# Substitutions in a minibinder against mouse retinol-binding protein 1

Target, mouse retinol-binding protein 1: MPVDFNGYWKMLSNENFEEYLRALDVNVALRKIANLLKPDKEIVQDGDHMIIRTLSTFRNYIMDFQVGKEFEEDLTGIDDRKCMTTVSWDGDKLQCVQKGEKEGRGWTQWIEGDELHLEMRAEGVICKQVFKKVH

Starting minibinder: MTRAEMRRYHLTIAERLLREGPPGDAAGWRRVIAIIRDPRKSEEDIVEAYARALPEAPDPEAALDRMARIIEELEQ

Predicted starting complex, target first:
């Protein structure tokens, strides 16, 4: 079976997120709020078409893309930047490169059992999040 | 930070936002203050209260900037 990200996922852990946001020049008030929120992930995957919704009381962030096809990503509500973003398969992991002002910006997402693992990177700073599938 | 210190920290921020900010923000900050003062509420509950109040502000970006300035002053 190919890797299947479909589902609704609730956050279990969020490591180093405040420093990741600092690397993105996010102001201190937003960093402190965001660091303590526990957003859900809702993923709809249909072949290489993916919709990833990051859902919280404060803000929602939606990615809607084709794997392998570069697109302009609008990060309004995060750090208010735009990136030229490509998401690709690397074996059983999803790899994202977010080309723009910030060096090394991107993320890697994969599954271990019923856990969704996400590693986000920017300017040498690494944030690690883990989510649990709920349905 | 102790639980009491955490609550005083958040109360200082919220009361300054209420006192120094525009009247349009006041209802949101009063709700945050009520949650801070409830001893059954956790820091997670307090942050959720801020998260609910901020989008209700007439100018959420200005409210965030004011909060950031207050936090920076307290942490100096």
């Amino acid at each position: 079976m190919p890797v299947d990200f479909n589902g609704y996922w609730k956050m279990l852990s969020n490591e180093n997120f405040e420093e990741y946001l600092r690397a993105l020049d996010v102001n201190v008030a937003l960093r402190k709020i965001a660091n303590l929120l526990k957003p859900d992930k809702e993923i709809v995957q249909d072949g290489d078409h993916m919709i990833i919704r990051t859902l919280s009381t404060f803000r929602n962030y939606i990615m809607d893309f084709q794997v392998g096809k570069e697109f302009e990503e609008d990060l309004t509500g995060i750090d208010d930047r735009k990136c030229m973003t490509t998401v690709s398969w690397d074996g059983d992991k999803l790899q994202c490169v977010q080309k723009g002002e910030k060096e090394g910006r991107g993320w890697t997402q994969w599954i271990e059992g019923d856990e969704l693992h996400l590693e986000m990177r920017a300017e040498g700073v690494i944030c690690k999040q883990v989510f649990k599938k709920v349905h | 930070m102790t639980r009491a210190e955490m609550r005083r920290y958040h109360l200082t921020i919220a009361e300054r936002l209420l006192r120094e900010g525009p009247p349009g923000d006041a209802a949101g900050w009063r709700r945050v203050i009520a949650i801070i003062r409830d001893p059954r509420k956790s820091e997670e509950d307090i942050v959720e209260a801020y998260a609910r109040a901020l989008p209700e502000a007439p100018d959420p970006e200005a409210a965030l900037d004011r909060m950031a300035r207050i936090i920076e002053e307290l942490e100096q």

All structures and effects on binding described here are computed, not measured.

## E43->P

E43->P is predicted to bind worse than the starting design, which remains the template, the best design so far and the basis of the next variant. In binder helix 3, E43 rests against target L36, whereas proline only grazes target F58, with the binder in a different pose. Proline restricts the backbone and lacks an amide hydrogen, which may alter how this helix meets the target.

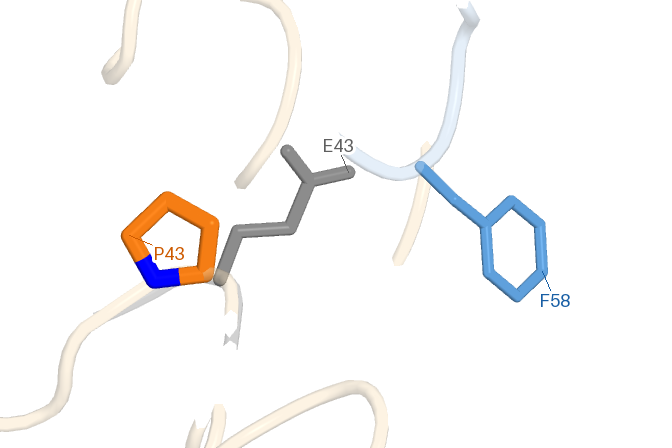
E43->P near target F58, with the old binder overlaid on the new pose; the old side chain is gray, the new one orange and target residues blue. The close-ups each come from a single predicted structure, whose polar contacts are dashed; the text counts only contacts that most of the models share.

## A68->S

A68->S gives a large predicted loss. A68, in binder helix 4, sits against N27 in a target loop, and with serine the binder can no longer be placed reliably. Serine is more polar than alanine and less favorable in a helix, and either property could contribute.

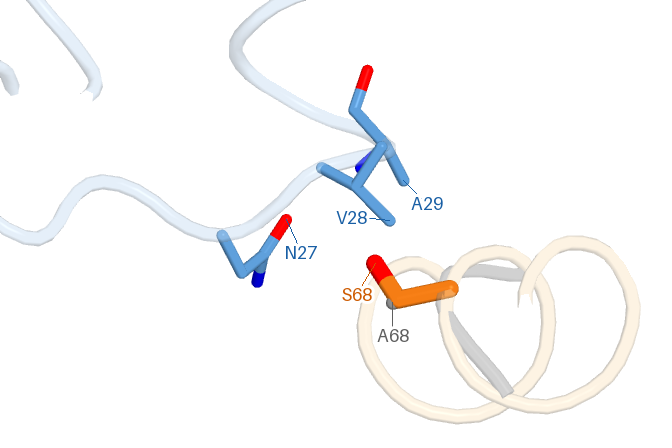
A68->S superposed on the template pose, with target N27, V28 and A29.

## E44->F

With E44->F, predicted affinity decreases. The template's E44, in helix 3, forms a salt bridge with K38 in a target loop. Phenylalanine cannot pair with that charge and adds a bulky ring at a polar site, which may explain why the variant has no well-defined pose.

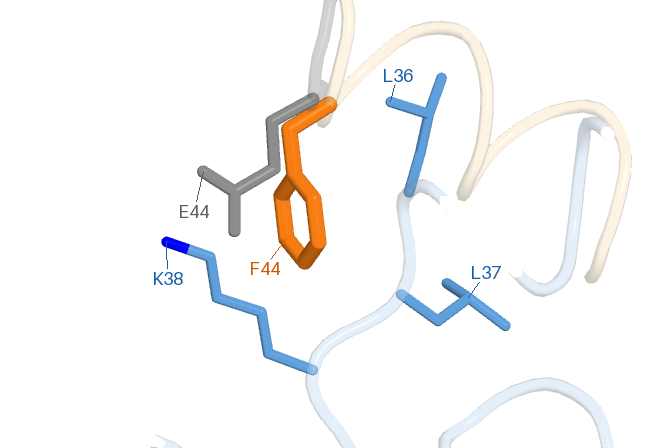
E44->F with target L36, L37 and K38.

## I71->L

The I71->L variant is much less likely to bind, by the model. I71 in binder helix 4 lies against V28 and A29 of a target helix, while the leucine variant has an uncertain placement. The two side chains match in size and are both hydrophobic, so the position of the branch appears to matter.

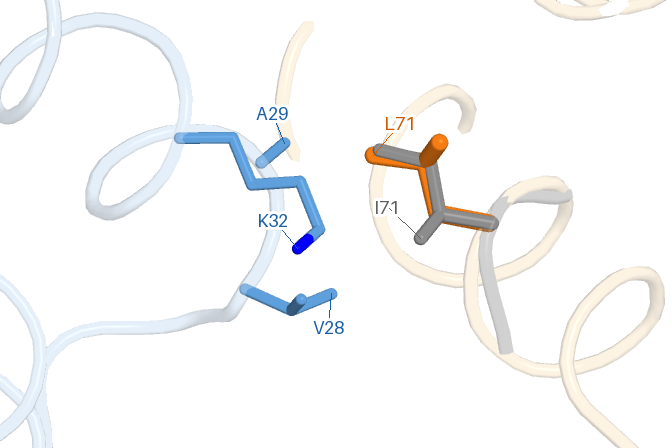
I71->L overlaid on the template pose, beside target V28, A29 and K32.

## Y50->L

Y50->L is predicted to bind far worse. Y50 in binder helix 3 makes only marginal contact with target I33, yet leucine leaves the complex without a dependable arrangement. The large ring may support the binder's own packing or help to cover this hydrophobic part of the target.

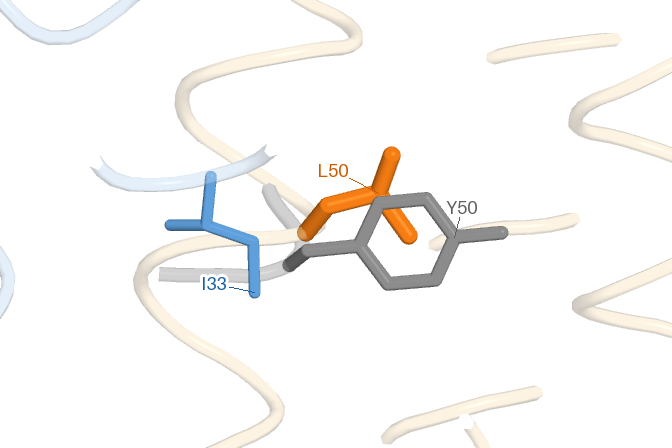
Y50->L placed on the template pose, with target I33.

## E75->Q

For E75->Q, predicted affinity decreases sharply. E75 in binder helix 4 just reaches target K32, and the glutamine variant cannot be docked with confidence. Glutamine keeps roughly the same shape but removes the negative charge, suggesting that attraction to the lysine matters even without close contact.

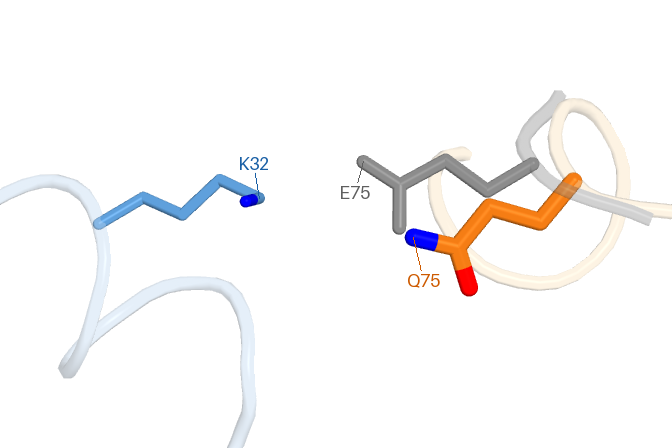
E75->Q superposed on the template pose, near target K32.

## I71->M

I71->M brings a large predicted loss. The packing of binder I71 against target V28 and A29 gives way to an unresolved pose. Methionine is hydrophobic but longer and more flexible; together with the leucine result, this suggests that the site favors the compact, beta-branched shape of isoleucine.

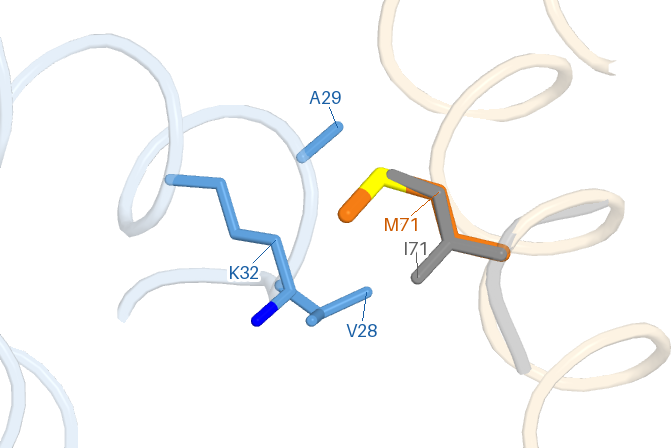
I71->M on the template pose, with target V28, A29 and K32.

## Y9->F

With Y9->F, the modelled interface deteriorates severely. Y9 in binder helix 1 has no consistent contact with the target in the template, but removing its hydroxyl leaves the binder's position in doubt. The contacts do not explain this result.

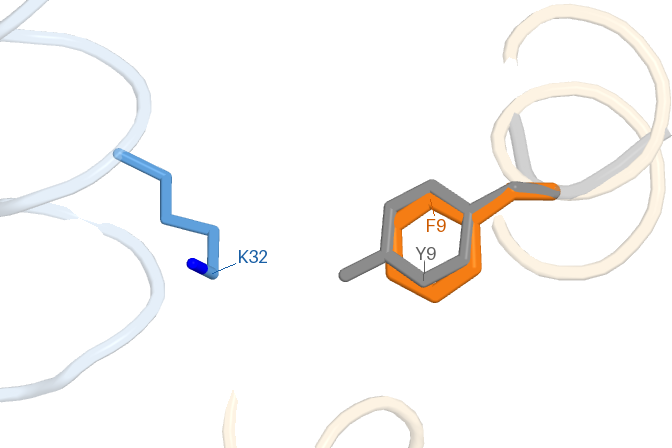
Y9->F overlaid on the template pose, with target K32.

## R52->Q

R52->Q is predicted to bind worse. R52 in binder helix 3 leans on T57 in a target loop, whereas glutamine maintains no contact with the target. The shorter side chain probably fails to reach the loop.

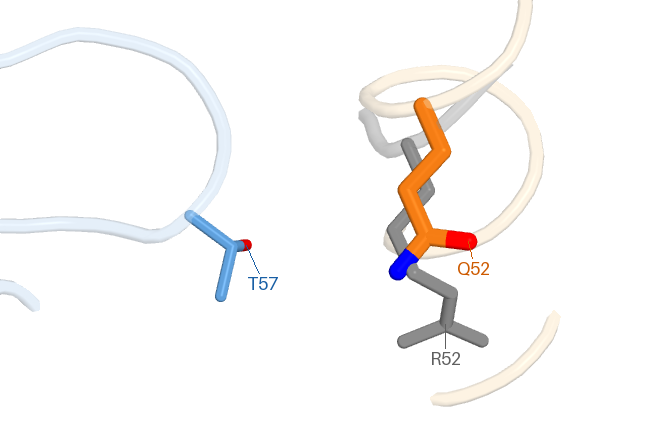
R52->Q beside target T57.

## D65->H

D65->H makes the binder much less likely to bind, by the model. D65 in binder helix 4 only brushes target N27, and no reliable pose emerges with histidine. The lost charge or added bulk could be responsible, but so light a contact says little about the cause.

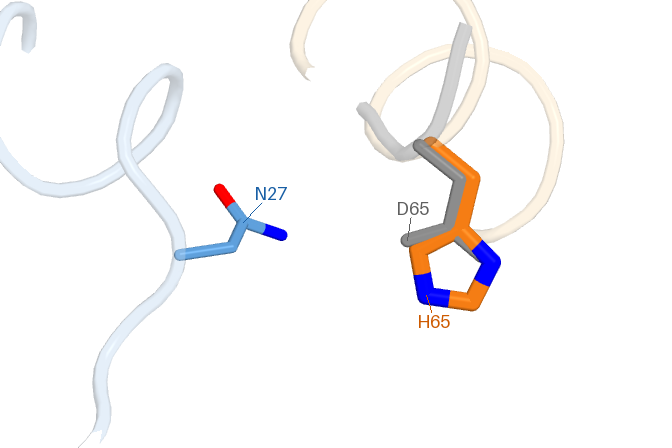
D65->H superposed on the template pose, near target N27.

## E72->I

E72->I produces a steep decrease in predicted affinity. E72 in binder helix 4 lies at the fringe of the interface, just touching target V28. Isoleucine could in principle pack against valine, but the variant has no settled placement. The glutamate may matter more as part of the binder's charged surface than as a direct contact.

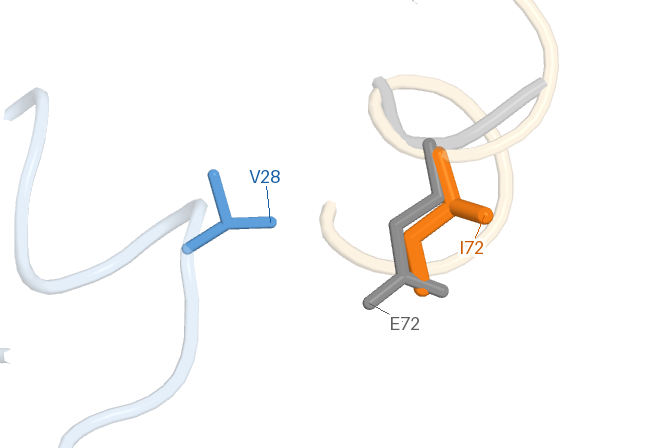
E72->I placed on the template pose, beside target V28.

## A68->D

The A68->D variant is predicted to bind far worse. Binder A68 fits against target N27, while aspartate leaves the docking uncertain. As serine also fares poorly, a small, nonpolar, helix-favoring residue seems best suited to this close approach.

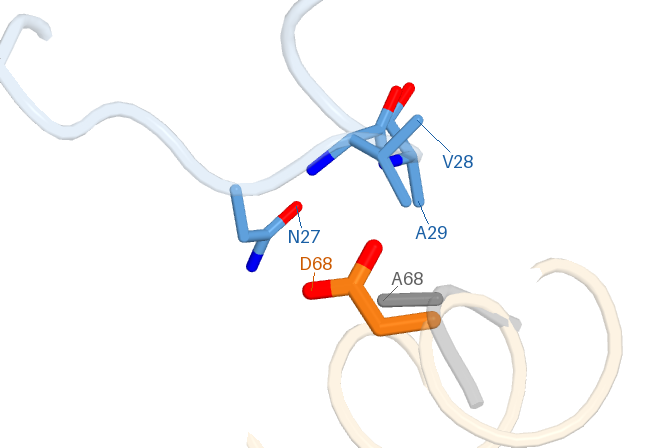
A68->D on the template pose, with target N27, V28 and A29.

## A51->E

A51->E results in a large predicted loss, and the starting design is still the template. A51 in binder helix 3 contacts F58 in a target loop; with glutamate, the model finds no convincing complex. Burying a carboxylate beside an aromatic side chain is probably costly.

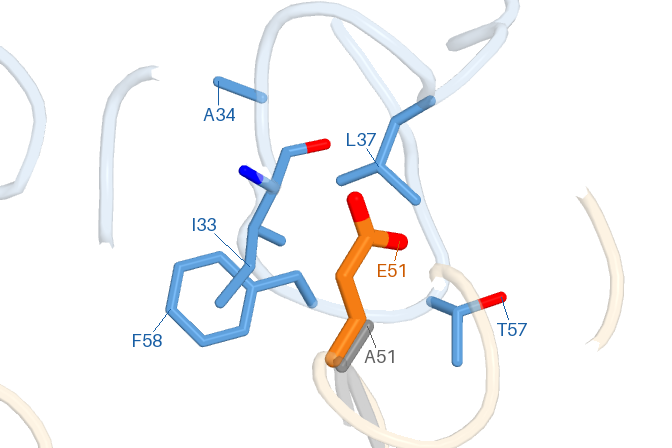
A51->E overlaid on the template pose, with target I33, A34, L37, T57 and F58.

## E43->D

E43->D is predicted to bind far better, and this variant becomes the template. Aspartate keeps the charge but is one methylene shorter, and it only skims target L36, against which E43 packs. Binder helix 1 now joins the interface, with M6 on target L36 and both Y9 and H10 on target K32. Meanwhile, binder E44 loses its salt bridge to target K38, and target T57 loses its hydrogen bond with binder E48 and its packing with binder R52.

The shorter side chain may let helix 1 settle against the target helix, with the new packing outweighing the lost loop contacts.

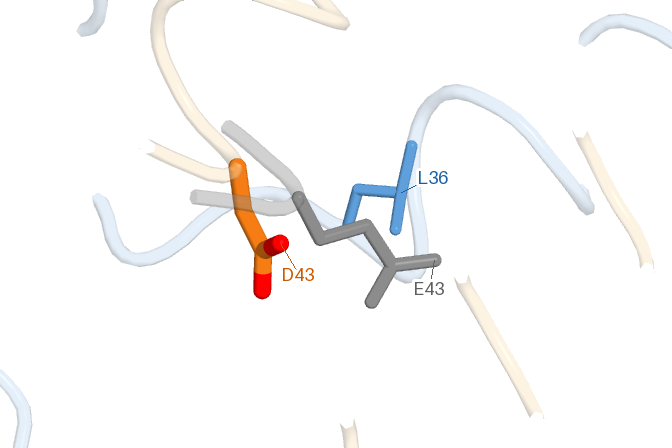
E43->D beside target L36, with the old binder overlaid on the new pose.

## L64->H

Against the D43 template, L64->H gives a large predicted loss. L64 in binder helix 4 nestles among target N27, A29 and L30, while histidine retains only the contact with L30. A flat, polar ring appears to fill this largely nonpolar site less well than leucine.

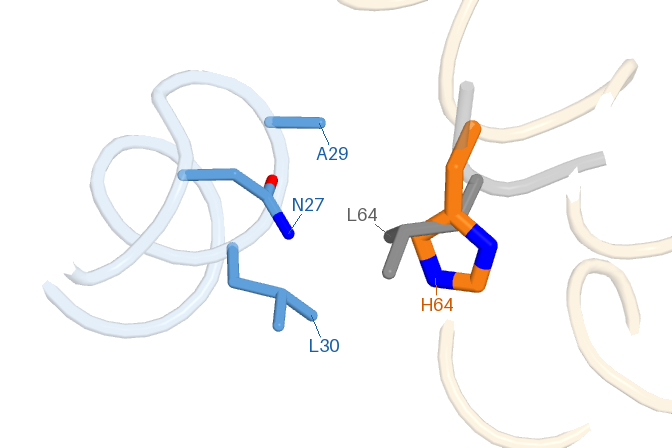
L64->H with target N27, A29 and L30.

## Y50->M

With Y50->M, the modelled interface deteriorates markedly. In this template, binder Y50 packs against target I33, a contact that methionine does not sustain. Binder L54 meets I33 instead and binder E48 meets target T57, but helix 1 loses the packing of its M6, Y9 and H10. Since leucine also scores as a loss in the earlier template, the tyrosine ring may provide support that aliphatic side chains cannot.

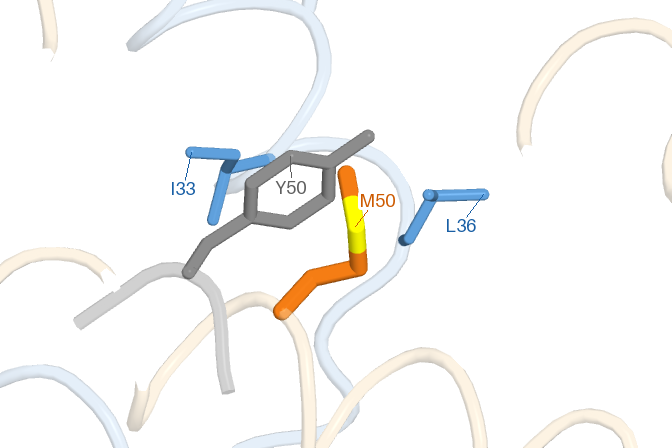
Y50->M with target I33 and L36.

## E44->S

E44->S leaves predicted affinity about the same, and the template keeps E44. Both glutamate and serine at this binder position form a hydrogen bond with target T57 that involves the backbone. The salt bridge to target K38 is already absent from this template, which may be why the charge is dispensable here.

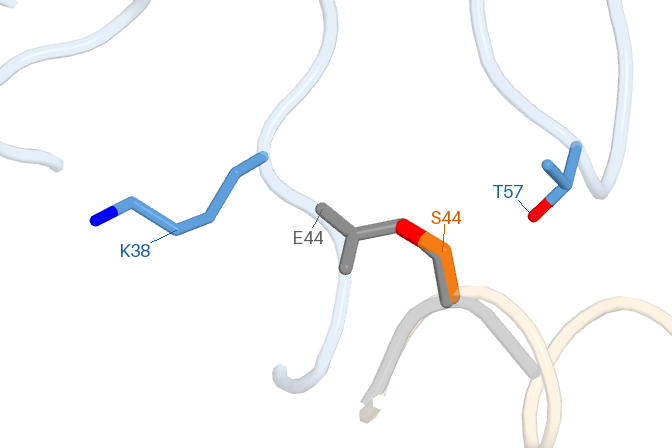
E44->S with target K38 and T57.

## V47->F

V47->F is much less likely to bind, by the model. V47 in binder helix 3 sits among target L36, L37 and F58. Phenylalanine keeps the contact with F58 but otherwise meets target L30, I33 and A34, and the binder adopts another pose. The ring is probably too large for the space that valine fills.

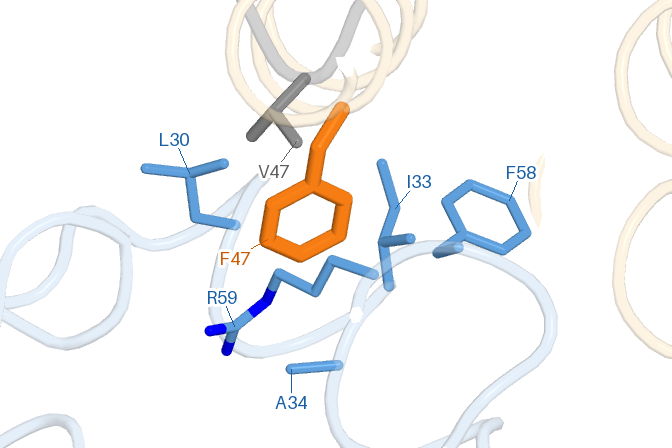
V47->F with target L30, I33, A34, F58 and R59, the old binder overlaid on the new pose.

## A51->F

A51->F yields a predicted gain and is carried forward. Where binder A51 reaches only target F58, phenylalanine also packs against target L30 and I33, spanning the target's loop and helix. Binder E44 additionally gains packing on target S56 and hydrogen bonds to the backbone and side chain of target T57. The ring seems to fill hydrophobic space that alanine leaves open, consistent with the predicted loss for glutamate at this position.

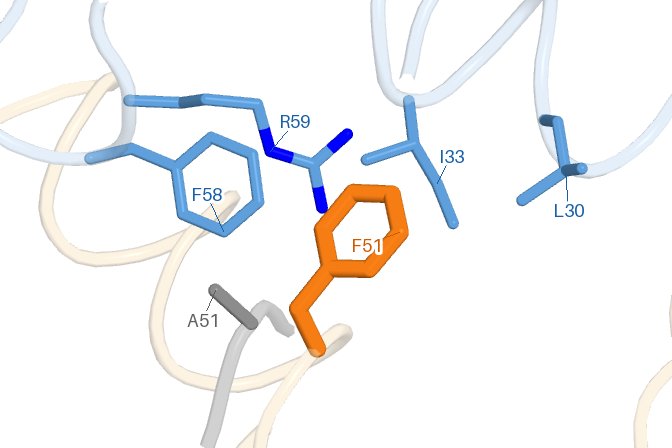
A51->F with target L30, I33, F58 and R59.

## E43->D + A51->F

The best design overall carries E43->D + A51->F. It is predicted to bind far better than the starting design, and its interface is modelled with confidence.

Final minibinder: MTRAEMRRYHLTIAERLLREGPPGDAAGWRRVIAIIRDPRKSDEDIVEAYFRALPEAPDPEAALDRMARIIEELEQ

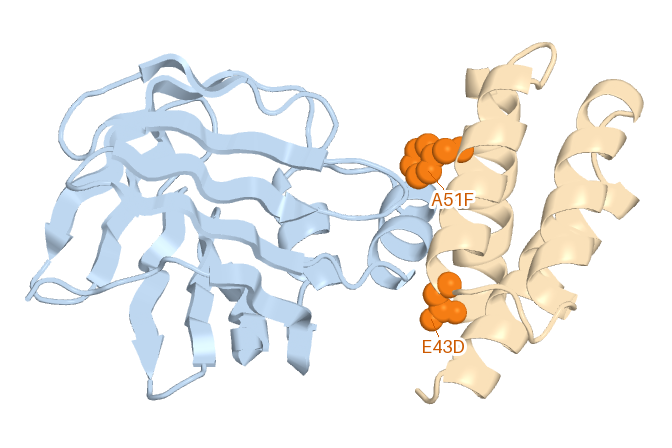
The whole final complex, with the target pale blue, the binder pale orange and the side chains from E43->D + A51->F as orange spheres.

## What the predictions favor

The predictions favor a binder that covers the hydrophobic face of the target helix from V28 to L36, along with loop residues L37 and F58. Binder helix 3 does this through I46, V47, Y50 and F51, and helix 4 through L64, M67 and I71. Size preferences are local: phenylalanine is favored over alanine at binder position 51, but valine over phenylalanine at 47. Among the residues compared, the model also prefers tyrosine at 50, leucine at 64, alanine at 68 and isoleucine at 71.

Around this core, a short aspartate at binder position 43 is favored, apparently because it allows M6, Y9 and H10 of helix 1 to engage target K32 and L36. Binder E75 supplies a negative charge that forms a salt bridge with target K32 in the final model. Binder E44 hydrogen-bonds to target T57, although serine does about as well in the template with D43 and A51.

The predictions argue against polar or charged replacements at binder positions 51, 64 and 68, bulky rings at 44 and 47, proline at 43 and aliphatic replacements at 50. They also call for care with conservative or peripheral substitutions, since changing binder Y9, D65, E72 or E75 in the starting design brings large predicted losses despite little or no direct contact with the target.